# Side-chain substitutions in a minibinder against plant eIF3 subunit K

Target sequence: MSTQIVARILVKALMAMPAPDFSLCLFLIPERVQMEEQFKTLIVLSHYLETARFRQFWDEAAKNRSIVEVVPGFEQAIQNYAIHVLSLTYQKVPRTVLAEAINIEGLSLDKFLEHQVANFGWVIEKGHGRGQLIALPRSEFNQPELKKNTSDSIPLDHITRIFPILG

Starting binder sequence: SLPPDIRLLIGLAARLLYVAFNPKFSEELRRRVARLMTYASEEVKEVEEFGNAIKKFFQKSAKKAPPSARKVIEENISIIEN

In silico complex, binder last:
Amino acid sequence: MSTQIVARILVKALMAMPAPDFSLCLFLIPERVQMEEQFKTLIVLSHYLETARFRQFWDEAAKNRSIVEVVPGFEQAIQNYAIHVLSLTYQKVPRTVLAEAINIEGLSLDKFLEHQVANFGWVIEKGHGRGQLIALPRSEFNQPELKKNTSDSIPLDHITRIFPILG
Amino acid sequence: SLPPDIRLLIGLAARLLYVAFNPKFSEELRRRVARLMTYASEEVKEVEEFGNAIKKFFQKSAKKAPPSARKVIEENISIIEN
Repeated sequence: MSTQIVARILVKALMAMPAPDFSLCLFLIPERVQMEEQFKTLIVLSHYLETARFRQFWDEAAKNRSIVEVVPGFEQAIQNYAIHVLSLTYQKVPRTVLAEAINIEGLSLDKFLEHQVANFGWVIEKGHGRGQLIALPRSEFNQPELKKNTSDSIPLDHITRIFPILG
Repeated sequence: SLPPDIRLLIGLAARLLYVAFNPKFSEELRRRVARLMTYASEEVKEVEEFGNAIKKFFQKSAKKAPPSARKVIEENISIIEN
């Protein structure tokens, strides 16, 4: 039961990407808990997101719906992260690349694009004979943080000595 | 003699507090850990037994904390209560 609480915290940390909350959360969880299969799955998913391997991410998430669907809005949060990554990588995103990154295709993708054009300043370009290119609004978002050094490691015995635990 | 589930959650909360209020760690790291405390409080309140245990731990910790840390702890108590 308590490991399910920890799992939900980790899923929320994934939804905060690109913020590095997930890796920080792993440092704070006992190694024994991290060896459970649900946490191994979450670690694999985090690696796919960090390396922008969205096809692999969606394939793995689909095999593990019971793990990732514990927090409402997970799919949308990951889609927003994927769009953010694409906006930093491309001036104009090919339709196929976008479809793969956000796991939407066909008519559903058409409707999604219509919504983004109408409401968020997206521009669809055609006429090059190869399908659509999508211009995403440029963001001033840079990766604002650098990873901290090992000085942020925290031994468990220090925690016990500084903050008393009930019982 | 705490139940194992409660011990795990209190252990996590203690680790979060240690980092959040230890000046040896960067301000950025402490802010990120405070955000994780919010995630944890939101989740534990959904199970009455866990919410009560973590709230009691936070209340006891707040009495010993400096004023700035006390405010953050009290905010998380409020999350658990609401």

Our target was subunit K of eukaryotic translation initiation factor 3 from flowering plants, and our binder was a helical design of 82 residues. The site was mostly helical too. The target offered hydrophobic side chains, including I5, I9, L24 and L28, among charged ones such as R8, K12 and D21, and the binder met them mainly with its first two helices.

All the structures were predicted, and each effect came from comparing the modelled interfaces, with nothing measured in a laboratory. Each trial began from the best design so far and was judged against it.

## 1. L2->V and L16->M

Together, L2->V in the binder's opening loop and L16->M in helix 1 are expected to enhance affinity. Binder L2 had rested against target L166 and G167, whereas the shorter valine found no lasting partner. L16 had packed against target L28, which methionine only grazed.

So both positions lost contact, but the binder also shifted, bringing its D5, L12 and R32 against target I5, I9 and L24, respectively, while giving up some packing elsewhere. The benefit may have come from that repositioning, and we cannot assign it to either substitution. Both were carried forward.

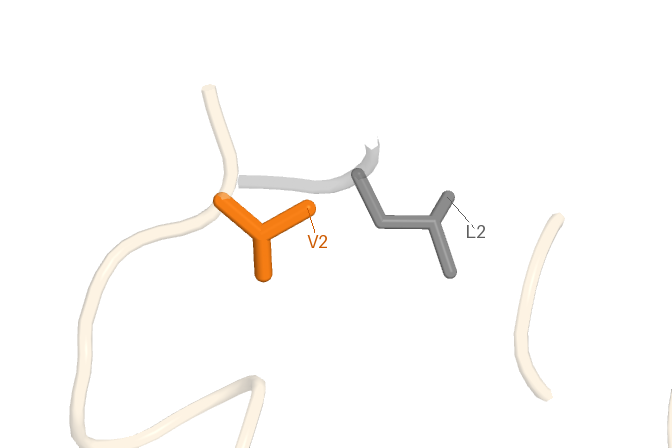
L2->V, with the old binder overlaid on the new pose, the old side chain gray and the new one orange; target residues, blue in the close-ups, are too distant to appear here. Only one of the repeated predictions is pictured each time, with dashes for its possible hydrogen bonds; only those that persist from model to model count as bonds in the text.

## 2. L12->I

L12->I, in helix 1, is expected to leave affinity essentially unchanged. Leucine had packed against target I9 and L28, while isoleucine only brushed target V6, L28, I29 and P30. As the binder moved, its L29 and V33 settled against target L24. Gains and losses may have balanced around a side chain that stayed hydrophobic. The design kept L12.

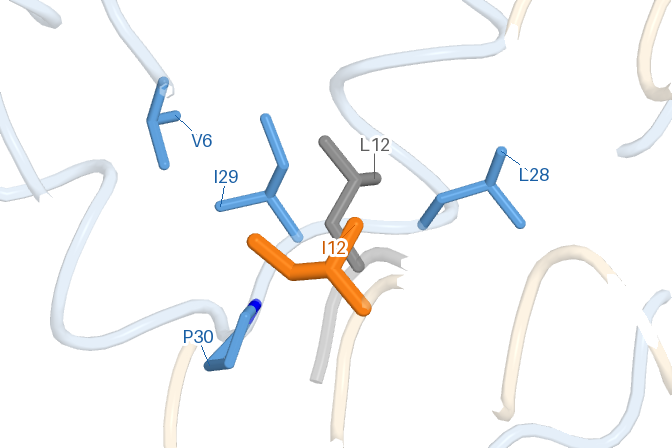
L12->I beside target V6, L28, I29 and P30, with the old binder overlaid on the new pose.

## 3. R15->M

For R15->M, also in helix 1, no real change in affinity is expected. Arginine had lain against target L28. Methionine kept that contact and reached target L24, I154 and I159, natural company for a flexible, nonpolar chain. The pose shifted, however, and binder L12 and E43 lost their packing on target I9, perhaps offsetting the gain. R15 stayed.

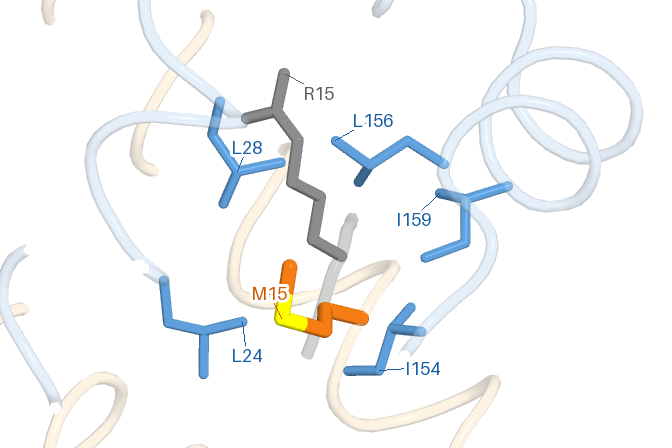
R15->M among target L24, L28, I154, L156 and I159, with the old binder overlaid on the new pose.

## 4. L12->Q

L12->Q is expected to reduce affinity sharply. Leucine had contacted target I9 and L28, but this variant could not be placed reliably, so we have no new contacts to read. Glutamine has roughly leucine's size and ends in a polar amide. Since isoleucine was tolerated, a reasonable inference is that this position needed a hydrophobic side chain. The substitution was dropped.

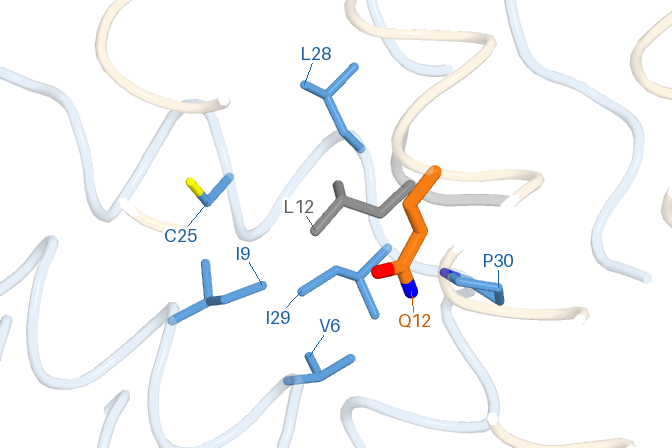
L12->Q superimposed on the earlier pose, near target V6, I9, C25, L28, I29 and P30.

## 5. Y39->M

Moving to helix 2, we come to Y39->M, which is expected to reduce affinity greatly. Tyrosine had lain across target I9, K12, A13 and D21, and had hydrogen-bonded to that aspartate. With methionine, no dependable binding arrangement emerged. Its flexible chain may have filled this space poorly in this design, although we cannot check that without a pose. Y39 was retained.

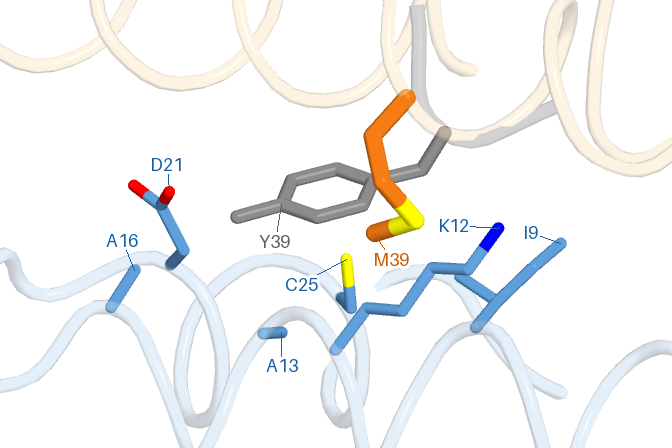
Y39->M superimposed on the earlier pose, near target I9, K12, A13, A16, D21 and C25.

## 6. L8->Y and E42->D

Pairing L8->Y in helix 1 with E42->D in helix 2 is expected to reduce affinity substantially. Binder L8 had nestled against target V6, P30 and V33, and binder E42 had formed a salt bridge with target K12. The variant's placement was uncertain. Tyrosine might have crowded the hydrophobic patch, or the shorter aspartate might have fallen short of the lysine, but the trial did not separate these possibilities. Neither substitution was kept.

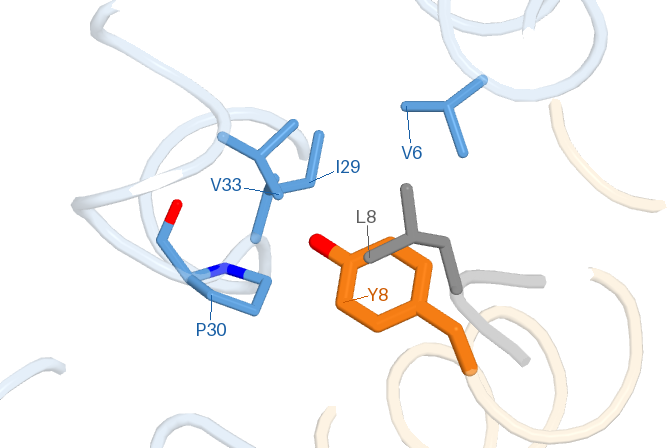
L8->Y superimposed on the earlier pose, beside target V6, I29, P30 and V33.

## 7. F25->E

Reduced affinity is expected from F25->E, in the loop between the binder's first two helices. Phenylalanine had no consistent target partner in the best design so far, yet the glutamate variant lacked a reliable pose. The contacts did not explain this result, and F25 remained.

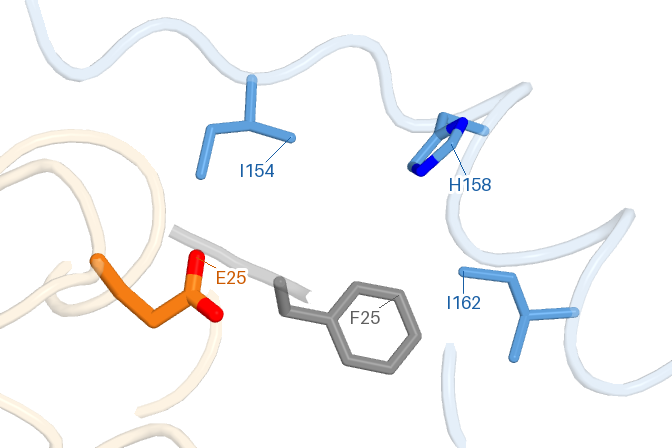
F25->E superimposed on the earlier pose, with target I154, H158 and I162.

## 8. E43->D

E43->D, in helix 2, is expected to reduce affinity by a wide margin. Glutamate had packed against target I5, R8 and I9 while forming salt bridges with target R8 and K12. The aspartate variant could not be positioned with confidence. Notice that the charge was the same and the chain just one methylene shorter, which suggests that reach mattered here. The design kept E43.

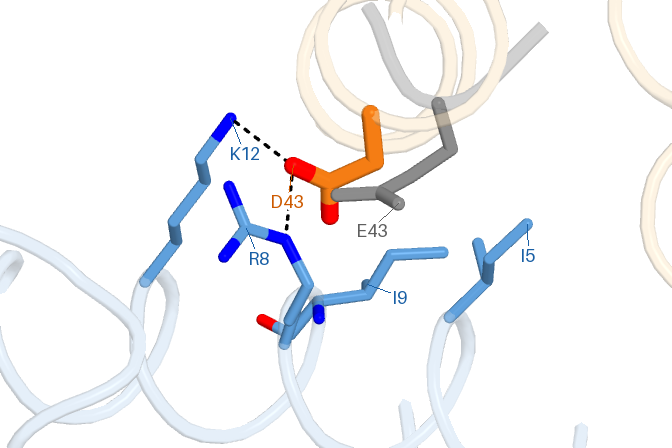
E43->D with target I5, R8, I9 and K12.

## 9. A40->L

A40->L, in helix 2, is expected to enhance affinity greatly. Alanine's methyl group had scarcely reached target I9, whereas leucine packed against it, plausibly filling a hydrophobic gap.

The binder shifted as well. Its D5 gained a backbone hydrogen bond to target S2, and its L9 and L29 met target S2 and L24, respectively. Some packing was lost, including that of binder L12 on target I9. With L40 carried forward, this became the best design so far.

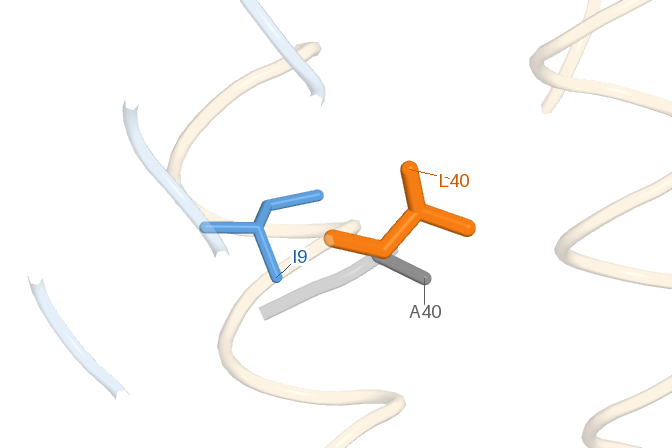
A40->L beside target I9.

## 10. Y39->I and L40->W

The neighboring substitutions Y39->I and L40->W are together expected to reduce affinity severely. Isoleucine gave up tyrosine's broad packing and its hydrogen bond to target D21, leaving only a glancing contact with target K12. Tryptophan packed against target I9, as leucine had, and the pose shifted. Poor packing at position 39, excess bulk at 40, or both could have been responsible. Y39 and L40 stayed.

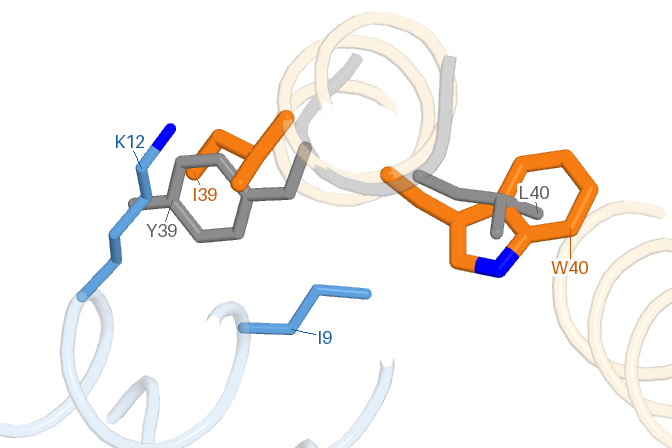
Y39->I and L40->W with target I9 and K12, the old binder overlaid on the new pose.

## 11. L9->N and L29->P

Combining L9->N in helix 1 with L29->P in helix 2 is expected to reduce affinity. Asparagine preserved leucine's contact with target I5 but lost target S2, and proline barely reached target L24, where leucine had packed. The binder moved, and its E43 came away from target I9. An amide is a poor partner for a nonpolar surface, and proline can disturb a helix, so either could have contributed. Both were discarded.

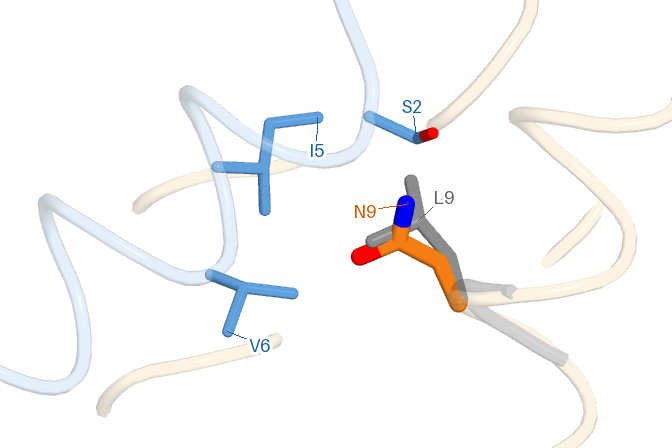
L9->N near target S2, I5 and V6, with the old binder overlaid on the new pose.

## 12. Y39->L

With Y39->L, affinity is expected to stay about level. Leucine packed only against target K12, losing tyrosine's other contacts, including the hydrogen bond to target D21. Meanwhile, a shift brought binder M16 against target L28.

Apparently neither the ring nor its hydroxyl was indispensable in this design. Why had methionine fared so differently? Leucine's shape may have fitted better, or binder L40, absent from that earlier trial, may have supplied support. The best design so far kept Y39.

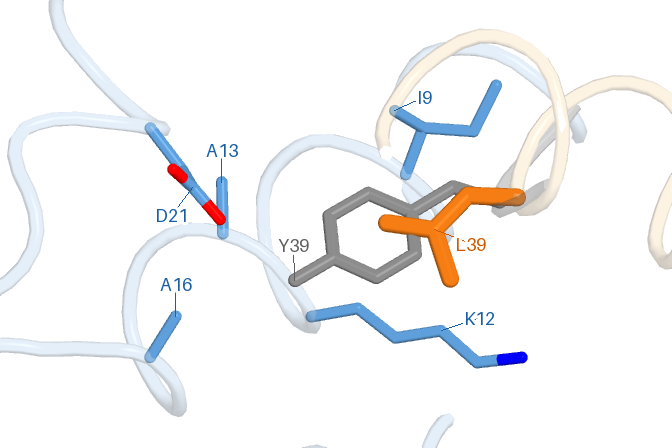
Y39->L with target I9, K12, A13, A16 and D21.

## 13. R15->W

Back in helix 1, R15->W is expected to reduce affinity sharply. In the best design so far, arginine packed against target L28 and P30 and hydrogen-bonded to the L28 backbone. Tryptophan retained only the L28 packing, in a shifted pose. Methionine had been tolerated earlier without such a hydrogen bond, so the rigid bulk of the indole may have been the greater problem. R15 was retained.

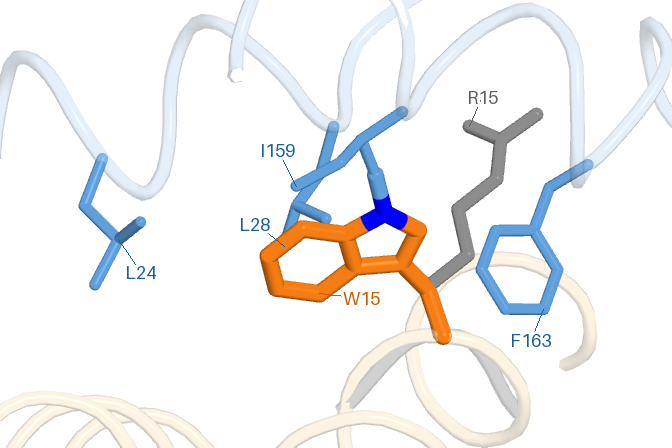
R15->W among target L24, L28, I159 and F163, with the old binder overlaid on the new pose.

## 14. R32->S

Greatly enhanced affinity is expected from R32->S, in helix 2. Arginine had leaned on target P20 and L24, whereas serine hydrogen-bonded to target D21. The binder resettled, with its Y18, E28 and E43 gaining packing on target I162, P20 and I5, respectively, although other contacts lapsed, including that of binder L29 with target L24. A small polar side chain may have allowed a better fit while giving the aspartate another partner. S32 was carried forward.

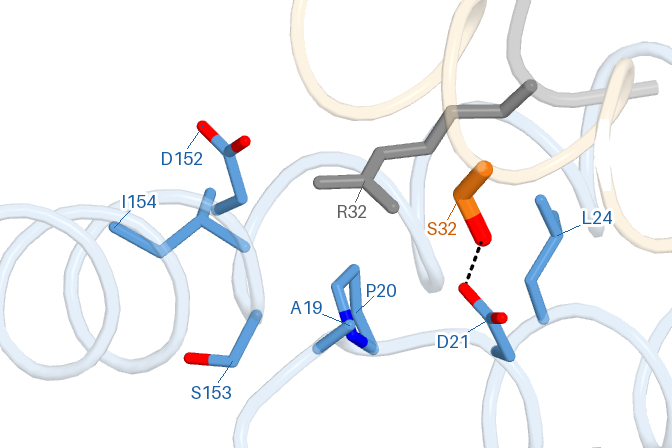
R32->S with nearby target residues, including P20, D21, L24 and D152.

## 15. L29->I

L29->I, in helix 2, is expected to make little difference to affinity. Leucine had only skimmed target L24 and D152, while isoleucine packed against L24. Binder S32 gained contact with target P20 and a hydrogen bond to the target D21 backbone, but binder Y18 lost target I162. These changes seem to have cancelled out, and L29 stayed.

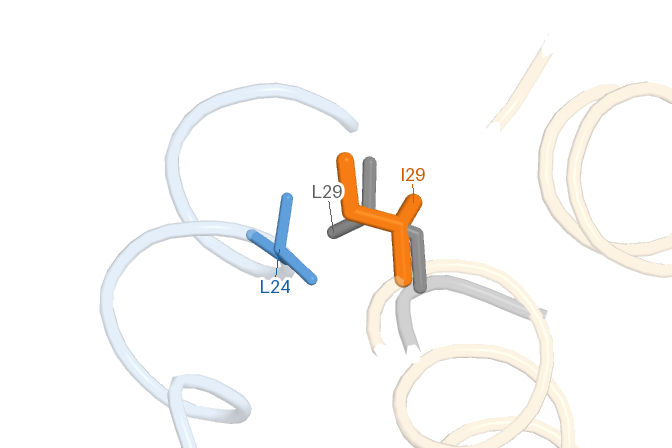
L29->I beside target L24, with the old binder overlaid on the new pose.

## What this target wants from a binder

The best design overall was: SVPPDIRLLIGLAARMLYVAFNPKFSEELRRSVARLMTYLSEEVKEVEEFGNAIKKFFQKSAKKAPPSARKVIEENISIIEN

It carried L2->V, L16->M, R32->S and A40->L, which together are expected to enhance affinity greatly over the start, and its interface was predicted with confidence.

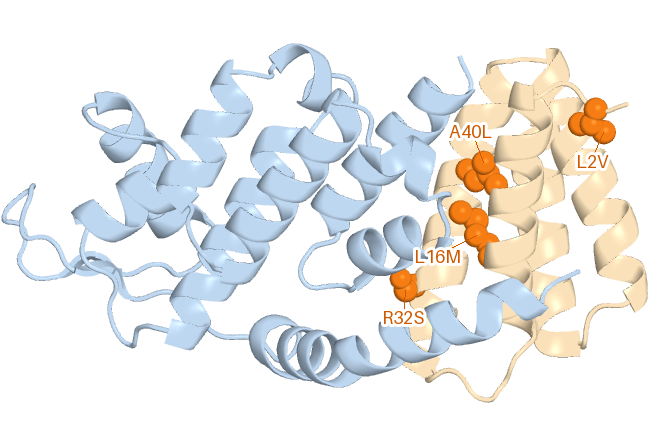
The whole final complex, with the target pale blue, the binder pale orange and the side chains that differ from the start as orange spheres.

So what should we take away? Along binder helix 2, the predictions favored leucine at 40 against target I9, a small hydrogen-bonding serine at 32 beside target D21, and the full length of glutamate at 43 to reach target R8 and K12. Tyrosine served at 39, as did leucine with L40 present. Binder R35 and E42 added salt bridges to target D21 and K12, and binder L36 covered target L24 and C25, although none of those binder positions was varied alone.

Along helix 1, the predictions favored leucine or isoleucine at 12 and a long, flexible arginine or methionine at 15, both near target L28. Binder L8 and L9 supplied further hydrophobic packing, and binder Y18 lay against target I162 and F163.

The predictions argued against glutamine at binder position 12, tryptophan at 15, glutamate at 25, aspartate at 43 and, at least beside A40, methionine at 39. Overall, they favored aliphatic side chains sized to the target's hydrophobic patches, with polar groups of a suitable length to meet its charges.